Client: The target is the cyanophage baseplate Pam3 plug gp18 domain-containing protein.

Target sequence: MREIPLRAIPNQRLAVTLDDANWLITVKTARNMMLCDIQRDDVMVIQGSRLIPNAPLIPYACLGSTGNFAVLTEQDELPWWEHFESTQTLIYWGNDDRSETHPAGD

Starting minibinder: MKYEKYNIEGKTPEEIRELIRDKKGVILTAGDWSLTIEQEADEDGDDVFYDVTAIDYTEDIKMESPNITEDQLVALIVKAINQ

Consultant: Every structure and outcome discussed here is a computed prediction, not a measurement.

Client: What does p.Ile61Trp do to the binder?

Consultant: Ile61, on strand 5, rests against target Pro5 and Val16. The change is predicted to be deleterious. No reliable binding pose emerges, perhaps because the indole is too bulky for that patch.

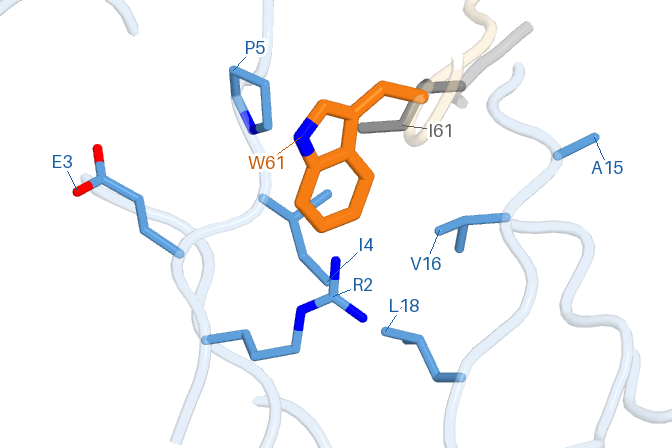
Binder p.Ile61Trp near target Pro5 and Val16, with the old side chain gray, the new one orange and target residues blue. These views use one predicted model apiece and draw its polar contacts as dashes; the discussion ignores those that don't recur across predictions.

Client: And p.Ile8Val with p.Asp47Val?

Consultant: Both are loop positions without lasting target contact. The pair is predicted to be strongly beneficial and becomes the current lead. Neither valine engages the target; binder Leu76 shifts from target Ile9 to Arg7, and binder Gln83 loses its hydrogen bond to target Glu85. That does not explain the gain, and neither change can be credited alone.

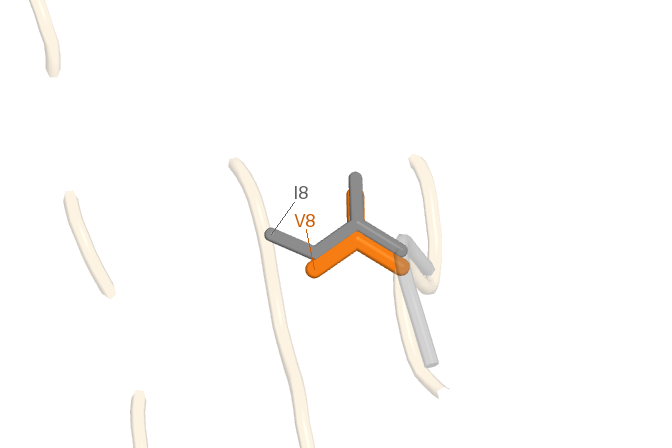
Binder p.Ile8Val, with no target residue close enough to show.

Client: What about p.Met63Gln?

Consultant: Met63, on strand 5, nestles against target Ile9, Gln12 and Leu14. Glutamine is predicted to be highly deleterious. The binder's placement becomes uncertain, probably because a polar amide suits this largely hydrophobic patch poorly.

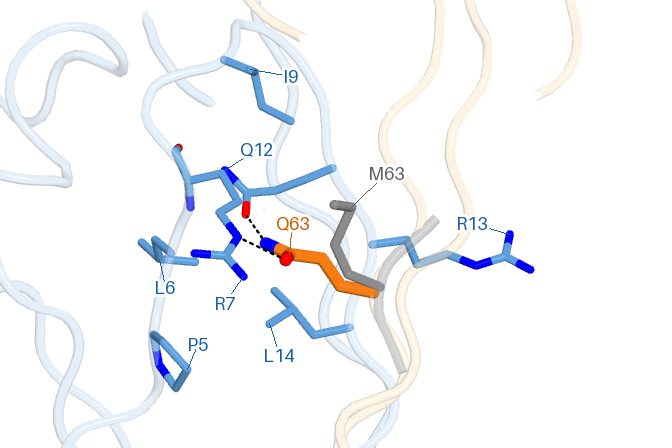
Binder p.Met63Gln beside target Ile9, Gln12 and Leu14.

Client: How does p.Asp56Pro with p.Glu64Thr fare?

Consultant: Asp56, on strand 4, grazes target Arg7, while Glu64, on strand 5, forms a backbone hydrogen bond and a salt bridge with target Arg13. This mutant is predicted to be severely deleterious, with no dependable pose. Proline may distort its strand and threonine lacks the charge, but their effects cannot be separated.

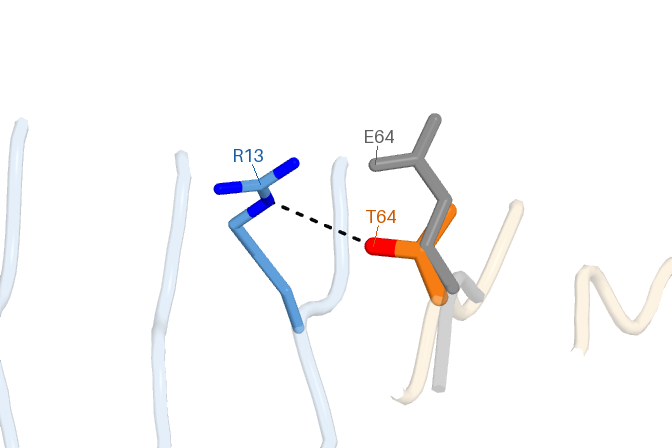
Binder p.Glu64Thr beside target Arg13.

Client: And p.Trp33Tyr?

Consultant: In the current lead, Trp33 on strand 3 lies against target Arg7. A strongly deleterious effect is predicted. The complex is no longer well defined; the smaller ring may give less support to that arginine or to the binder's own fold.

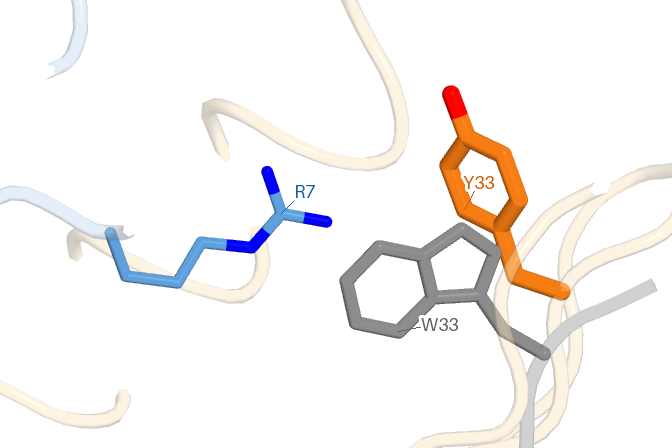
Binder p.Trp33Tyr near target Arg7.

Client: What happens with p.Lys62Phe plus p.Met63Trp?

Consultant: On strand 5, Lys62 pairs backbone to backbone with target Ala15, and Met63 meets target Ile9, Gln12 and Leu14. Together the changes are predicted to be very deleterious. No convincing pose remains. Tryptophan may be too large for methionine's place, though the phenylalanine could also be responsible.

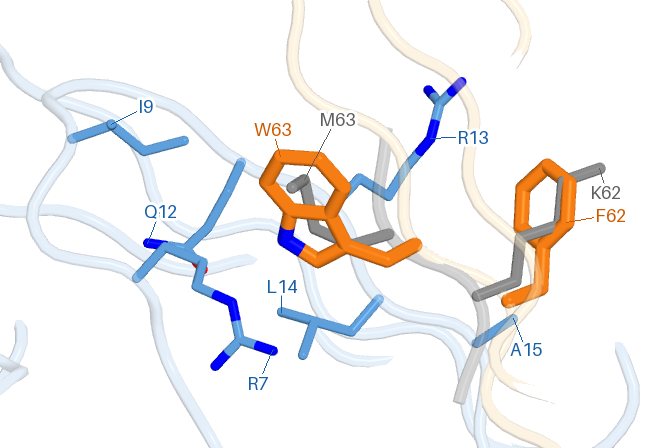
Binder p.Lys62Phe and p.Met63Trp near target Ile9, Gln12, Leu14 and Ala15.

Client: What of p.Asp60Phe?

Consultant: Asp60, on strand 5, only brushes target Ala15 and Val16. The change is predicted to be deleterious. Phenylalanine makes the same faint contacts, so it seems to add hydrophobic surface without burying it.

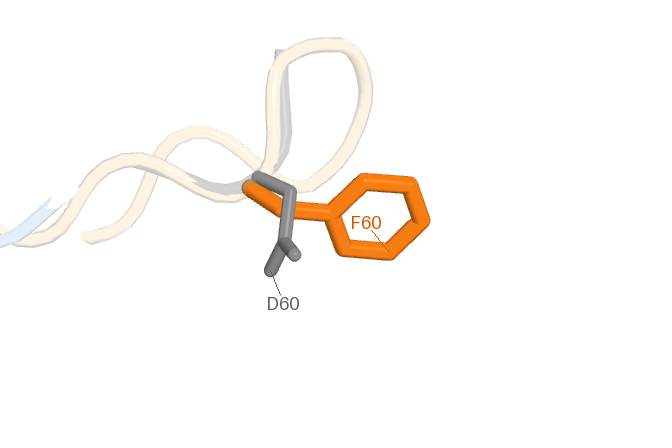
Binder p.Asp60Phe, with no target residue near enough to draw.

Client: And p.Glu64Tyr?

Consultant: Glu64 holds target Arg13 through both backbone and charge. Tyrosine here is predicted to be strongly deleterious. The binder has no trustworthy placement, suggesting that an aromatic ring cannot stand in for the salt bridge.

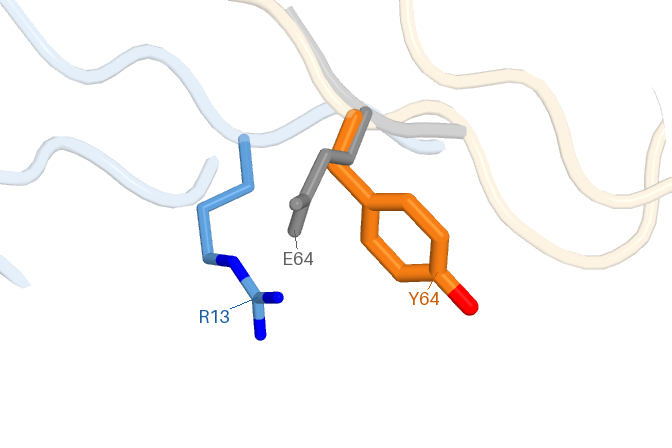
Binder p.Glu64Tyr next to target Arg13.

Client: How about p.Phe49Ala?

Consultant: Phe49, on strand 4, has no persistent contact with the target. This mutant is predicted to be beneficial and becomes the current lead, keeping both valines. Alanine makes no steady contact either, so the interface offers no explanation; the effect may lie within the binder.

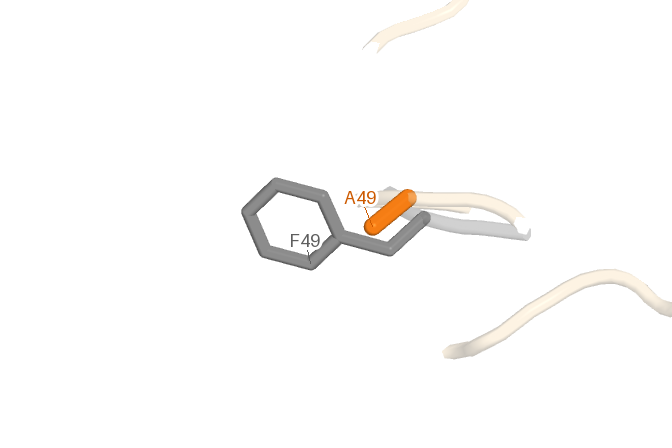
Binder p.Phe49Ala, with no target residue within drawing range.

Client: What follows from p.Ile61Ser with p.Glu64Asp?

Consultant: Ile61 now touches target Pro5, Leu14 and Val16, and Glu64 still pairs with target Arg13. The combination is predicted to be highly deleterious, leaving no reliable pose. Serine gives up hydrophobic bulk, and aspartate keeps the charge but shortens its reach. Either or both could matter.

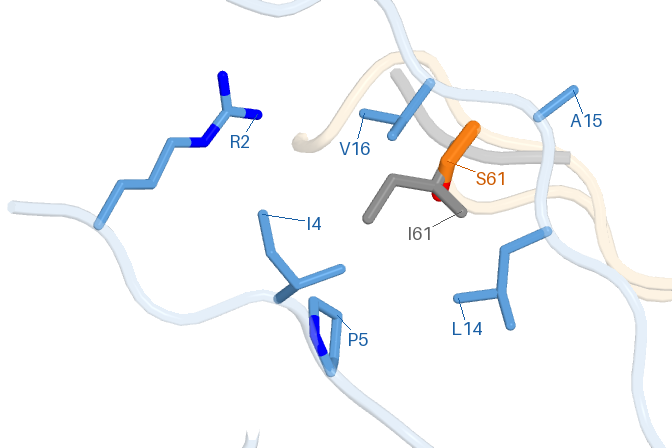
Binder p.Ile61Ser facing target Pro5, Leu14 and Val16.

Client: And p.Ile61Val with p.Ser65Ala?

Consultant: Ile61 covers that same patch, while Ser65, further along strand 5, hydrogen-bonds to the backbone of target Asn11. The pair is predicted to be deleterious. Valine retains all three partners, but alanine merely skims target Ile9 and Asn11. The missing hydroxyl is a plausible cause, although valine's smaller size may contribute.

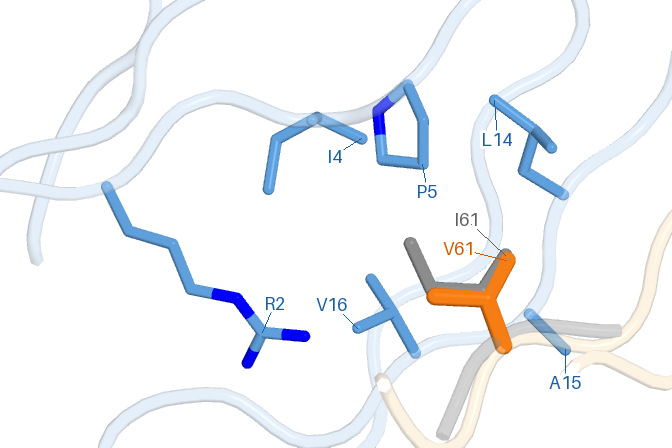
Binder p.Ile61Val facing target Pro5, Leu14 and Val16.

Client: What does p.Asp60Tyr do?

Consultant: Asp60 still sits at the fringe of target Ala15 and Val16. The predicted effect is severely deleterious. Like phenylalanine, tyrosine gains no real contact. Aspartate may suit the neighbouring binder loop better than either ring, but the contacts do not account for so large a drop.

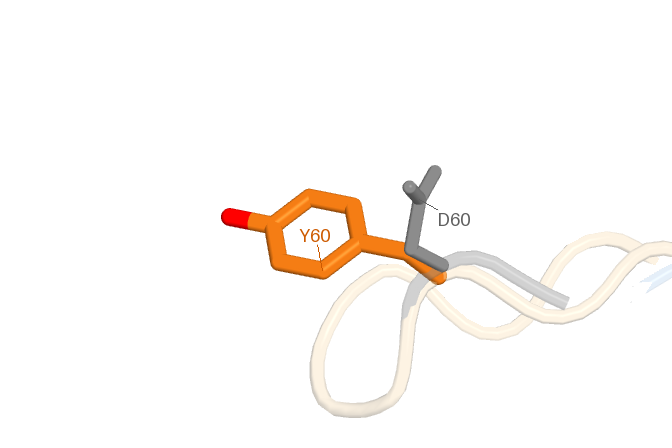
Binder p.Asp60Tyr, with no target residue close enough to appear.

Client: And p.Ala54Leu?

Consultant: Ala54, on strand 4, makes no steady target contact. Leucine is predicted to be strongly beneficial and joins the current lead. It lies against target Arg7, which gains a salt bridge to binder Asp56 and loses contact with binder Trp33. The longer side chain probably supports the arginine's hydrocarbon stem, positioning its charged tip by the aspartate.

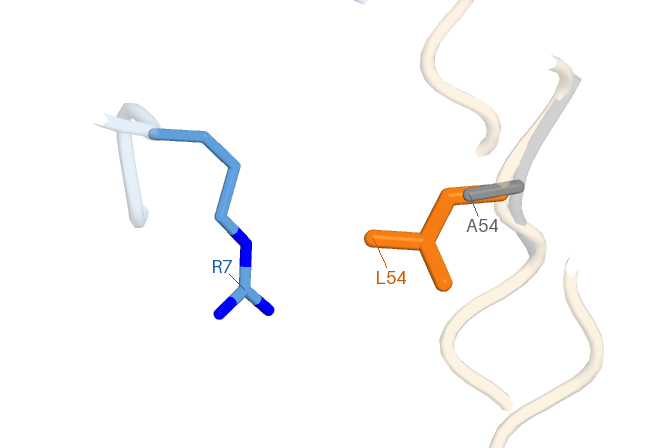
Binder p.Ala54Leu beside target Arg7.

Client: How does p.Ile61Gln compare?

Consultant: Ile61 sits against target Pro5, Leu14 and Val16. This change is predicted to be very deleterious. Glutamine hydrogen-bonds to the backbone of target Pro5, while binder Glu59 loses a salt bridge to target Arg2, and binder Gln83 a hydrogen bond to target Arg7. One polar bond apparently cannot replace the hydrophobic fit.

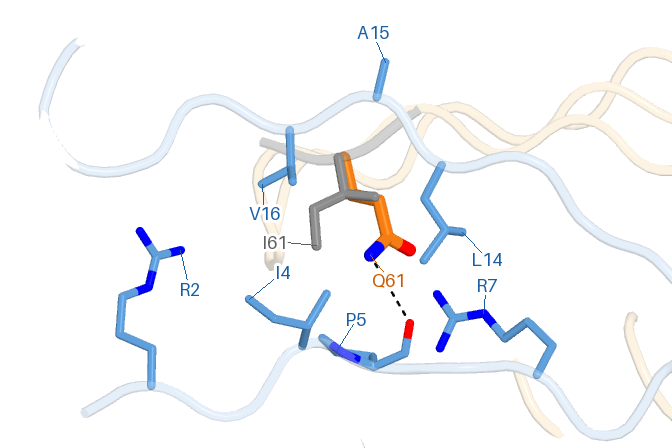
Binder p.Ile61Gln among target Arg2, Pro5, Leu14 and Val16.

Client: What about p.Trp33Tyr with Leu54 in the binder?

Consultant: Trp33 now has no stable target contact. The change is predicted to be deleterious, though less so than before. Tyrosine grazes target Arg7, binder Gln83 loses its bond to that arginine, and binder Lys79 gains a salt bridge to target Glu85. A penalty in both settings suggests that tryptophan helps shape the binder itself.

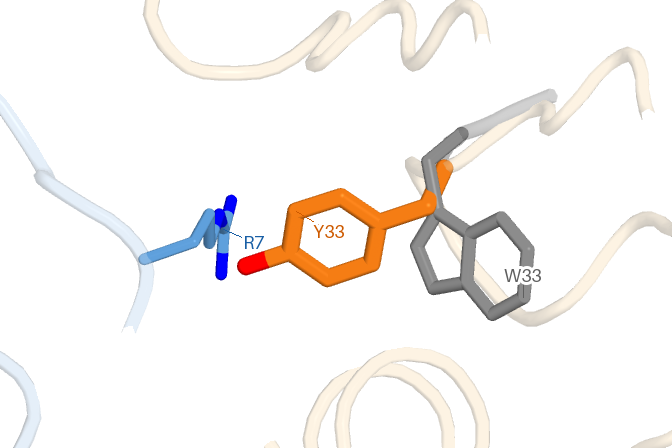
Binder p.Trp33Tyr shown with target Arg7.

Client: And p.Leu54Ser?

Consultant: Leu54 leans on target Arg7. Serine is predicted to be strongly deleterious. It hydrogen-bonds to that arginine, as does binder Ser65; binder Glu64 adds packing against target Arg13, and binder Lys79 a salt bridge to target Glu85. However, binder Asp56 loses its salt bridge, binder Ile61 leaves target Leu14, and binder Met63 leaves target Ile9. Like alanine, serine seems too small to brace the arginine.

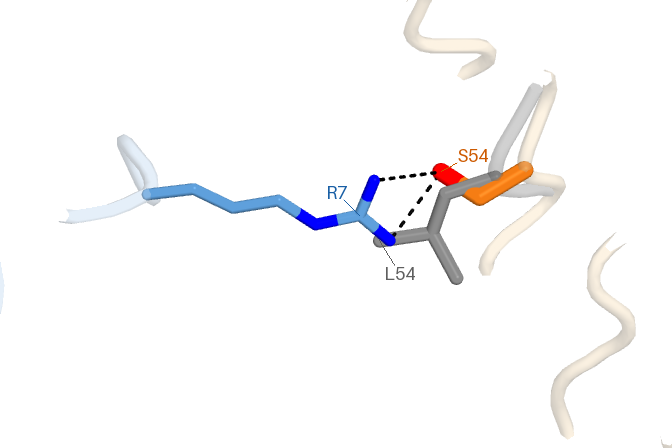
Binder p.Leu54Ser beside target Arg7.

Client: What does p.Gln83Ser do?

Consultant: Gln83, at the binder's C-terminus, hydrogen-bonds to target Arg7. The change is predicted to be neutral, and the current lead keeps glutamine. Serine makes no lasting contact, which suggests that this bond contributes little.

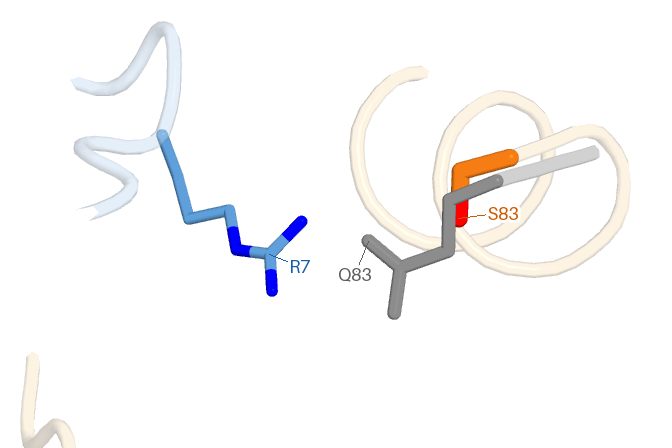
Binder p.Gln83Ser near target Arg7.

Client: Which design ranks highest overall?

Consultant: The one carrying p.Ile8Val, p.Asp47Val, p.Phe49Ala and p.Ala54Leu. Together they are predicted to be strongly beneficial relative to the start, with a confidently modelled interface.

Its sequence: MKYEKYNVEGKTPEEIRELIRDKKGVILTAGDWSLTIEQEADEDGDVVAYDVTLIDYTEDIKMESPNITEDQLVALIVKAINQ

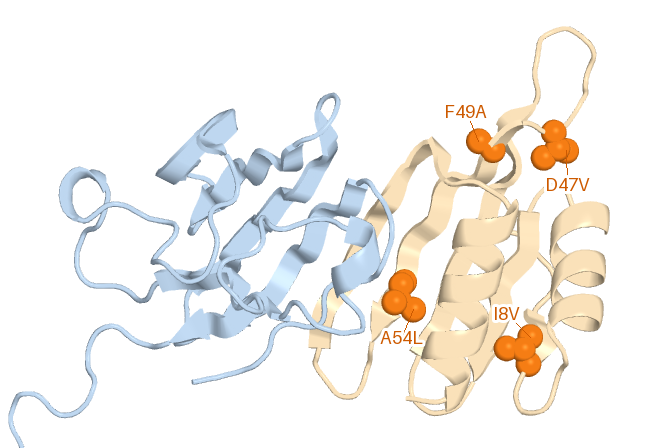
The whole final complex, with the target pale blue, the binder pale orange and side chains differing from the start as orange spheres.

Client: What does this target want from a binder?

Consultant: The predictions favor a strand laid alongside the target's own, with binder Lys62 and Glu64 bonding to the backbone of target Ala15 and Arg13. Along that binder strand, they favor medium-sized hydrophobic side chains: Ile61 against target Pro5, Leu14 and Val16, and Met63 against target Ile9 and Leu14. Binder position 64 prefers glutamate for target Arg13, and position 65 possibly a hydroxyl for the backbone of target Asn11.

Target Arg7 is best served by binder Leu54 with acidic Asp56 nearby. Binder Trp33 is worth keeping even without direct contact, whereas Gln83 tolerates serine. Binder Glu59, Gln72, Leu76 and Lys79 also touch the target, but their preferences are untested.

In the binder, the predictions disfavor aromatic rings at 60, tryptophan at 61, glutamine at 61 or 63, tyrosine at 33 or 64, and small side chains at 54. Where hydrophobic packing is traded for new hydrogen bonds, at 54 and 61, predicted binding suffers.